# A three-helix minibinder on a DUF2147 domain

The surface covered by the binder was a patch of strands and adjoining loops, with exposed hydrophobic side chains next to a cluster of arginines and aspartates. It belonged to a DUF2147 domain-containing protein from Hyphomicrobiales, and the binder was a 65-residue chain of three helices.

Target sequence: MIDLLASSIVAVFTGLLSGPSAMATPFGIWQRADAQIEARFYPCGDKLCARVTAAKDKTARVRSGTALIQSAAKTGHNMWEGPVLDIDSSRTVAGVITLQGSETLSLKGCTATVFCRIDTWHRVK

Starting binder: NEIREEFLRLLRELAEANEENGESNGDSREKLLKMLERGELSEEKMEEYIEIMKEEIEIVRRKQQ

Structure prediction before any mutation:
């Protein structure tokens, strides 16, 4: 009985593996997980750029149009590295951007190479 | 001595603040403690890191509100 149920579940998973999410790109509109900042991620030559498109008044001190990522070079599959504006400290830090599937983006920023924070971003569009 | 004690206190406080946010920073803490043990952190570098940690703790706490 348990084996029959497991076989049925496997068949359903086979259908999920052929979904459209197999094509992942960092480009589009993304929102930071705390919902305070939205940004457009877009190609700038062969690199990754991002600019703020919306910010809430109470917690964000940046405005629409502020450059979040000015030119991050691709350093691996789904990975980019370059200077990133750390909105919370208003400083430019060393950033690592990692695309984790089509709907999640990790932005890691490090000060003095050892003090790192990771912000999760979710795709809006 | 006083600077070393402050460095260790802030490093512990930052690690605790990051754990409350569900973030792991244990590798960074262990690396810094090894550097301190090996004498690889000058007093000037410890003072620099103290100021960075104070700012990081404030940011982490502000995000929890």
């Amino acid at each position: 009985m348990i084996d029959l149920l497991a076989s049925s579940i496997v068949a359903v998973f086979t259908g999920l593996l052929s979904g459209p999410s197999a094509m992942a790109t960092p480009f589009g509109i993304w929102q930071r997980a705390d919902a305070q900042i939205e940004a457009r991620f877009y190609p700038c030559g062969d690199k990754l750029c991002a600019r703020v498109t919306a910010a809430k008044d109470k917690t964000a001190r940046v405005r629409s149009g502020t450059a979040l990522i000015q030119s991050a070079a691709k350093t691996g599959h789904n990975m980019w590295e370059g200077p990133v504006l750390d909105i919370d400290s208003s400083r430019t830090v060393a950033g690592v951007i990692t695309l984790q599937g089509s709907e999640t983006l990790s932005l890691k920023g490090c000060t003095a190479t050892v003090f790192c924070r990771i912000d999760t971003w979710h795709r809006v569009k | 001595n006083e600077i070393r004690e402050e460095f260790l206190r802030l490093l512990r406080e930052l690690a605790e603040a990051n754990e409350e946010n569900g973030e792991s920073n244990g590798d960074s803490r262990e690396k810094l403690l090894k550097m301190l043990e090996r004498g690889e952190l000058s007093e000037e570098k410890m003072e620099e890191y103290i100021e960075i940690m104070k700012e990081e703790i404030e940011i982490v706490r502000r995000k929890q509100q």

All structures and binding outcomes here were computed, and none was measured. Each trial made its mutations in the incumbent, the best design so far, and was judged against it.

## The Phe115 patch and the Arg91 flank

The first trial changed the binder's Leu14 to Val and Glu23 to Phe. Leu14, in helix 1, had rested on the target's Phe115, while Glu23, in a loop, had no steady partner. Predicted binding moved sharply downward, and the variant could not be placed reliably on the target. The shorter valine may have fallen short of Phe115, though the new loop aromatic could also have been responsible.

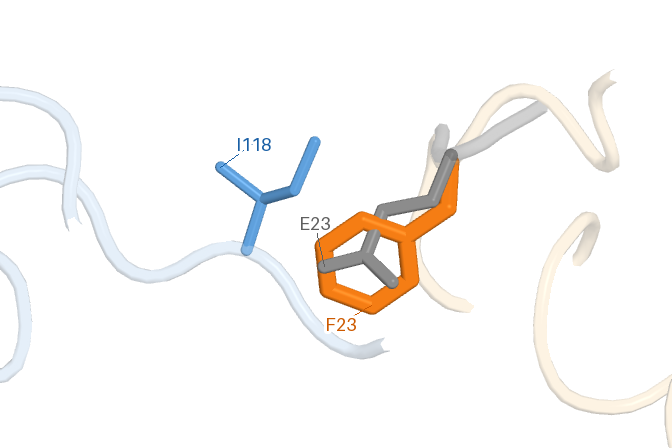
Glu23 to Phe near target Ile118, with the variant laid onto the earlier pose; the old side chain is gray, the new one orange and the target's residues blue. Here and below, any dashes link polar atoms that lie close in one sampled model; a bond that most other predictions lack is treated as absent in the text.

Next, helix 3 received Tyr49 to Phe and Ile52 to Gln. Tyr49 had lain against the target's Ala112, Val114 and Phe115, and Ile52 against Thr111 and Phe115. The prediction was a far worse binder, with no dependable bound structure. A polar amide probably suited this hydrophobic patch poorly, but its effect could not be separated from the loss of the tyrosine hydroxyl.

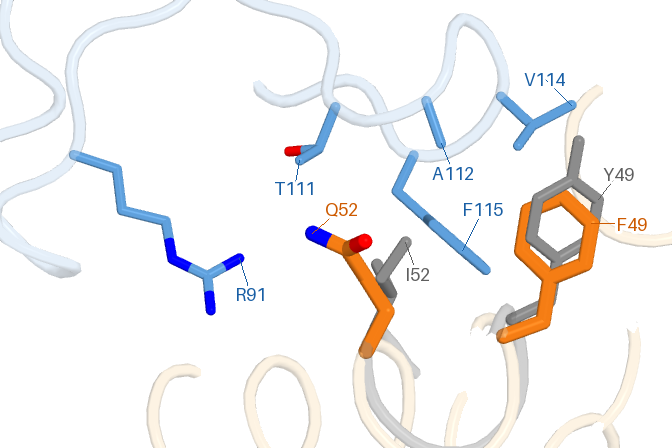
Tyr49 to Phe and Ile52 to Gln, with target Thr111, Ala112, Val114 and Phe115.

Further along that helix, Glu55 to Met was paired with Arg62 to Lys. Glu55 had formed a salt bridge with the target's Arg91. Arg62 had hydrogen-bonded to the backbone of target Asp88 while sitting near the like-charged Arg61. The variant showed greatly reduced predicted binding, and its position was uncertain. Methionine could not form a salt bridge, and lysine may have failed to reproduce the hydrogen bond.

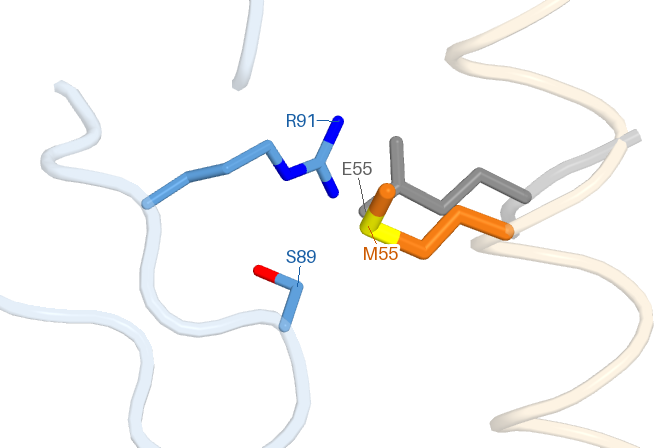
Glu55 to Met beside target Ser89 and Arg91.

Another trial combined Glu23 to Ser, at the unengaged loop position, with Glu55 to Arg, which reversed the charge facing the target's Arg91. The pair, placed in the incumbent, appeared unfavorable to predicted binding. Ser23 touched target Arg117 and hydrogen-bonded to Asp119, and the binder's Ser24 gained a backbone hydrogen bond with Ile118. However, Arg55 now faced a like charge, and helix 3 lost the contact of Ile52 with Thr111, the salt bridge of Glu56 with Arg117 and the hydrogen bond of Arg62 with Asp88. Repulsion plausibly disturbed the helix by more than the loop could repay.

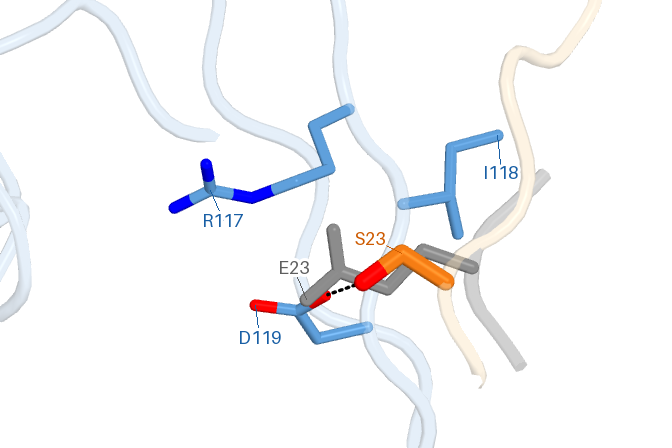
Glu23 to Ser with target Arg117, Ile118 and Asp119, the old binder laid onto the new pose.

## Along the face of helix 3

The binder's Ile59 had nestled against the target's Asp88, Ser89 and Arg117. When Ile59 to Glu was introduced alone, predicted binding was severely weakened, and no credible complex emerged. Although a nearby arginine might have welcomed an acid, the mutation probably sacrificed nonpolar packing and brought a negative charge too close to Asp88.

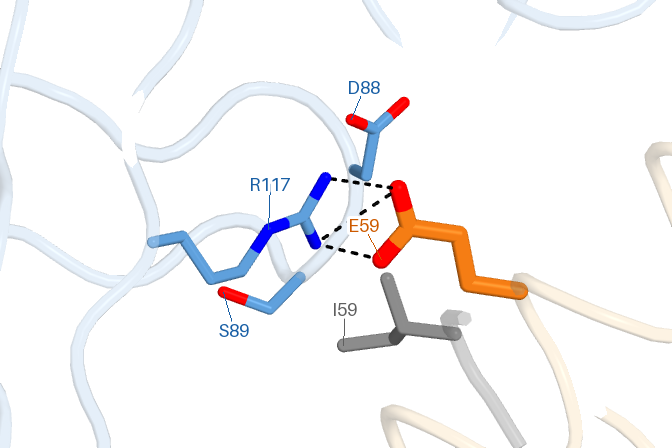
Ile59 to Glu among target Asp88, Ser89 and Arg117.

Tyr49 to His was then tried with Glu56 to Phe. Tyr49 had covered the target's hydrophobic patch, and Glu56 had paired with target Arg117 despite the nearby acid Asp86. The predicted affinity came out far behind the incumbent's, without a trustworthy binding geometry. Either the smaller, more polar ring at 49 or the missing salt bridge at 56 could have explained it.

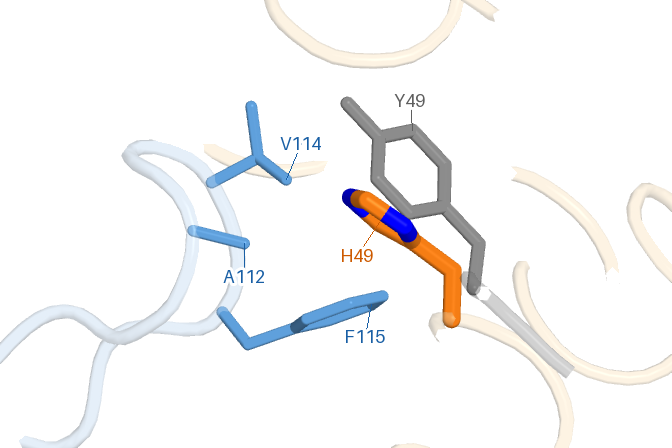
Tyr49 to His against target Ala112, Val114 and Phe115.

## Helices 1 and 2 and the loop between them

Leu14 to Tyr put an aromatic ring where the binder's leucine had touched target Phe115. The direction of predicted binding was upward, and this variant became the incumbent. Tyr14 kept the Phe115 contact and added a hydrogen bond to the backbone of target Cys116. Tyrosine probably suited the site because it could pack and reach a polar backbone group at once.

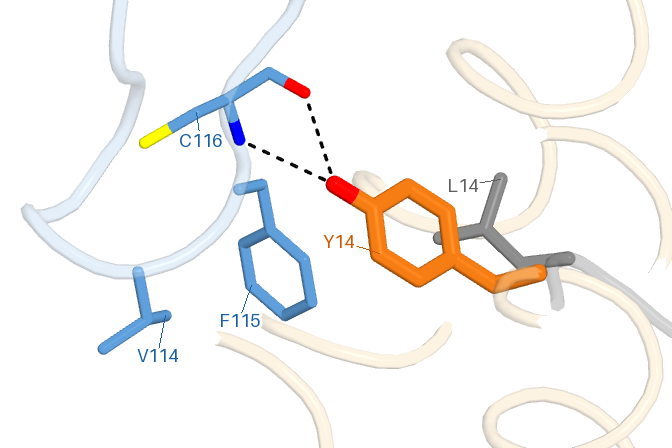
Leu14 to Tyr with target Val114, Phe115 and Cys116.

Tyr14 to Val then accompanied Val60 to Glu. Tyr14 had engaged the target's Phe115 and Cys116, while Val60, in helix 3, had only grazed Arg117. This gave a much worse predicted binder that settled into no convincing position. Valine at 14 had now featured in two heavy losses, consistent with a need for reach there, although it never appeared alone.

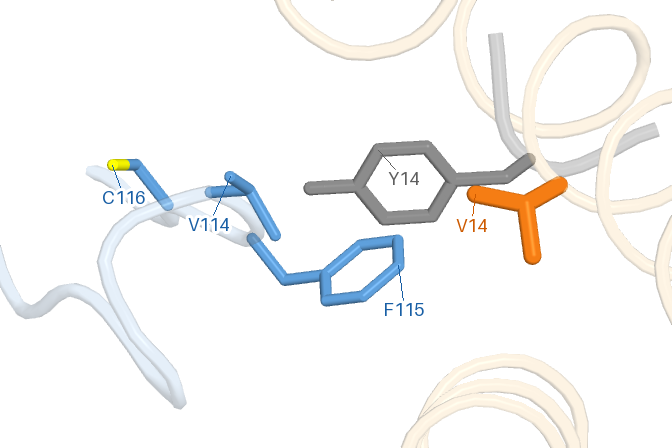
Tyr14 to Val with target Val114, Phe115 and Cys116.

Arg29 to Leu altered a helix 2 residue with no lasting hold on the target. The variant showed essentially unchanged predicted binding and was not retained. Leu29 found no partner either, suggesting that this position lay outside the interface.

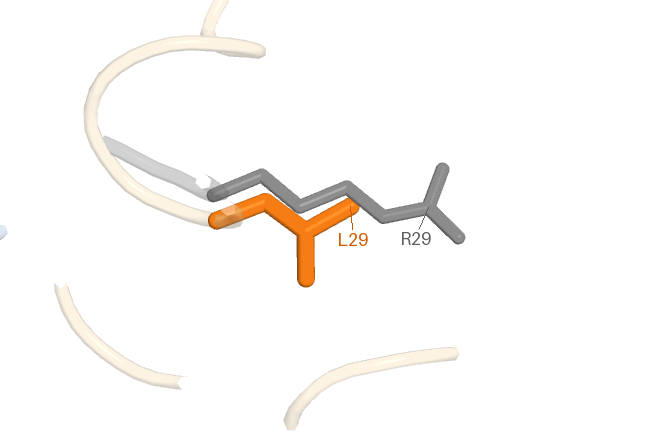
Arg29 to Leu, with no target residue close enough to be drawn.

The following trial changed Leu32 to Pro and Tyr49 to Val. Leu32, in helix 2, had leaned on the target's Val114 and Phe115, and Tyr49 on Ala112 and Phe115. In the model, the combination seemed highly unfavorable to binding and left the complex ill-defined. Proline tends to break helices and valine offers less surface than tyrosine, so either could have undone the packing around Phe115.

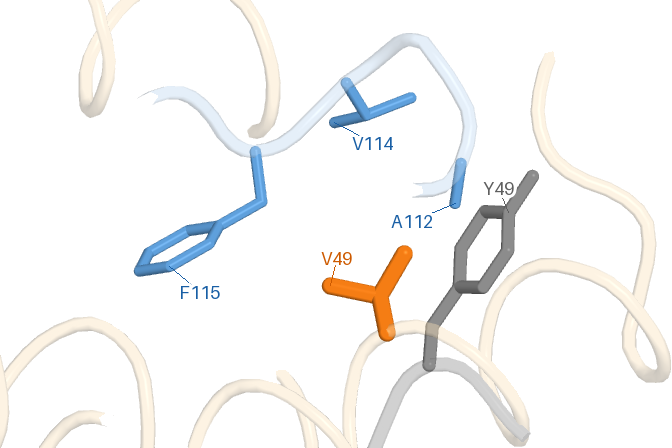
Tyr49 to Val against target Ala112, Val114 and Phe115.

Tyr14 to Phe removed the hydroxyl from the binder residue that had bonded to target Cys116. With it came Glu23 to Arg, at a position that by now brushed the target's Cys116, Arg117 and Ile118. When both entered the incumbent, predicted binding weakened drastically, and no reliable arrangement was found. The lost hydrogen bond and a positive charge near Arg117 were both plausible causes.

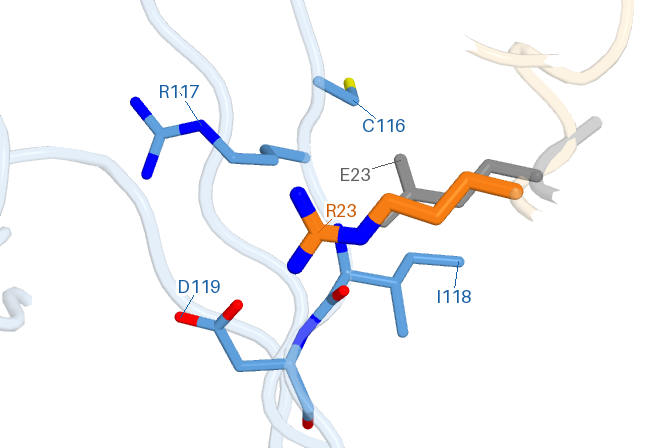
Glu23 to Arg near target Cys116, Arg117, Ile118 and Asp119, with the variant laid onto the earlier pose.

## Around Arg117 and Ile118

Gly26 to Ser, in helix 2, was combined with Val60 to Leu. Gly26 had made no steady contact, and Val60 had scarcely reached the target's Arg117. The predicted affinity came out ahead, and both mutations passed into the new incumbent. Leu60 now packed against Arg117, while Ser26 stayed clear of the target. The longer leucine may have covered the arginine's aliphatic stem, though replacing a flexible glycine might also have steadied the helix.

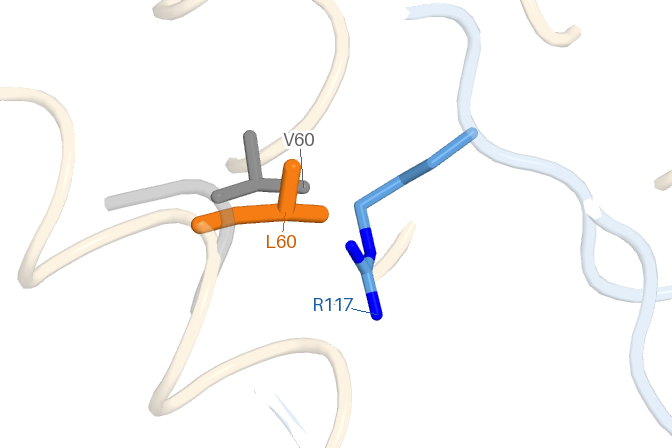
Val60 to Leu beside target Arg117.

Glu23 to Gln was next paired with Arg29 to Leu. Glu23 had lightly touched target Ile118, and Arg29 had remained unengaged. Predicted binding moved in neither direction, so the incumbent stayed. Gln23 lay against Arg117 and hydrogen-bonded to the backbone of Ile118, while Leu29 again had no partner. The new contacts did not explain the flat result.

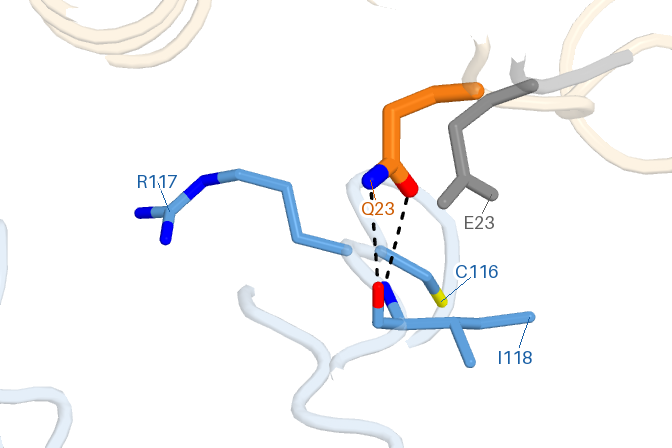
Glu23 to Gln with target Cys116, Arg117 and Ile118.

Glu23 to Gln was also tried with Asn18 to Met, in helix 1. Asn18 had lacked a steady partner, and Glu23 still only skimmed target Ile118. The result was a better predicted binder, which took over as the incumbent. Gln23 made the same contacts as in the preceding trial, and Met18 just reached target Cys116. The binder's Lys31 gained packing on Val114, while its Lys63 lost a salt bridge with Asp119. The comparison pointed to Met18 or to the combination, but methionine was never tested alone, and its faint contact explained little.

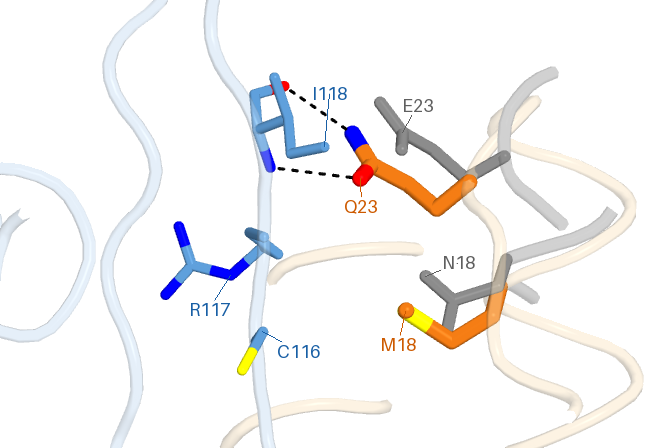
Glu23 to Gln and Asn18 to Met, with target Cys116, Arg117 and Ile118.

## The rim at Val114 and Ala112

Ser28 to Ala was made together with Arg29 to Leu. Ser28, in helix 2, had touched the target's Val114 and hydrogen-bonded to its backbone, whereas Arg29 had no partner. The variant showed about the same predicted binding and was set aside. Ala28 kept the packing without the hydrogen bond, and Leu29 remained unengaged, so that bond was apparently dispensable.

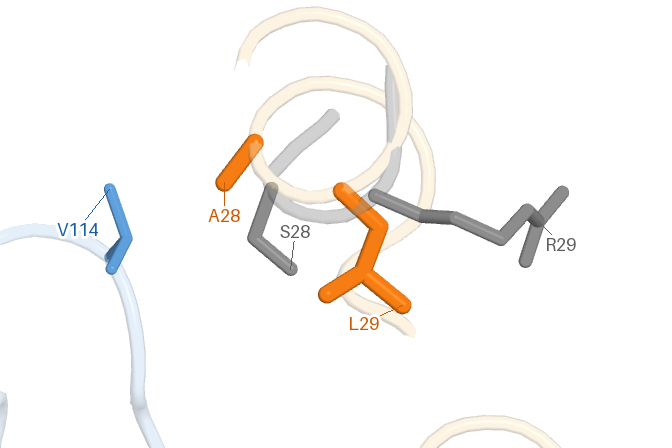
Ser28 to Ala and Arg29 to Leu, with target Val114.

Tyr49 to Glu was coupled with Glu56 to Gln. Tyr49 had rested on the target's Ala112 and Phe115, and Glu56, still near Asp86, had bridged both Arg91 and Arg117. The pair seemed strongly unfavorable to predicted binding, yielding no well-defined complex, and was dropped. A charge on the hydrophobic patch and the loss of two salt bridges could each have been costly.

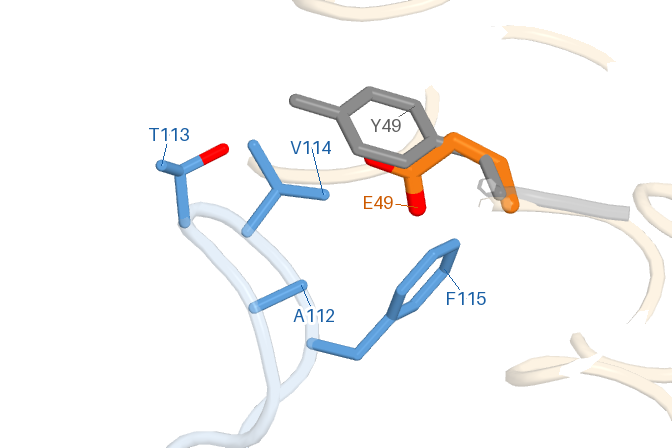
Tyr49 to Glu with target Ala112, Thr113, Val114 and Phe115.

## The whole interface

The best design carried Leu14 to Tyr, Asn18 to Met, Glu23 to Gln, Gly26 to Ser and Val60 to Leu. It was predicted to bind far better than the starting design, with a confidently modelled interface.

Final binder: NEIREEFLRLLREYAEAMEENGQSNSDSREKLLKMLERGELSEEKMEEYIEIMKEEIEILRRKQQ

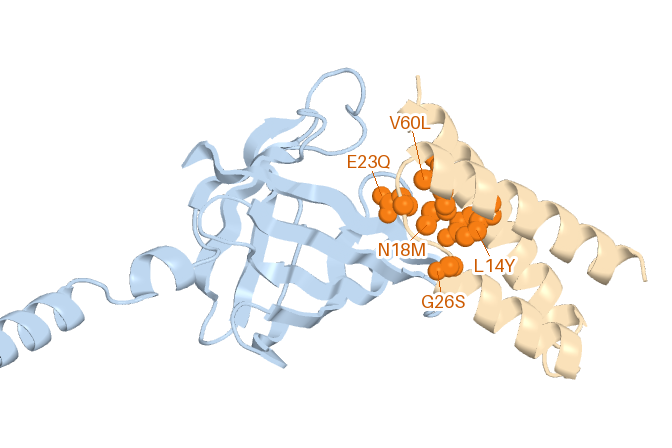
The final complex, with the target pale blue, the binder pale orange and the side chains that differ from the start as orange spheres.

The predictions favored a hydrophobic enclosure of the target's Phe115 by the binder's Tyr14, Leu32, Tyr49, Ile52 and Met53. Tyrosine was the best residue tried at 14, although its hydrogen bond to Cys116 was not evident in the final model. Every replacement of Tyr49 fared badly, but each came with a second mutation.

At the charged end, the models favored acids at binder positions 55 and 56, facing the target's Arg91 and Arg117, and aliphatic side chains at 59 and 60 against Arg117. Lys63 added a salt bridge to target Asp88. Gln23 gave the loop a hydrogen bond to Ile118, with a predicted gain only alongside Met18. Position 29 tolerated leucine, and position 28 tolerated alanine.

The clearest thing to avoid was an acid at 59. Paired mutations also cautioned against small or charged residues around Phe115, proline in helix 2, and positive charges facing the target's arginines.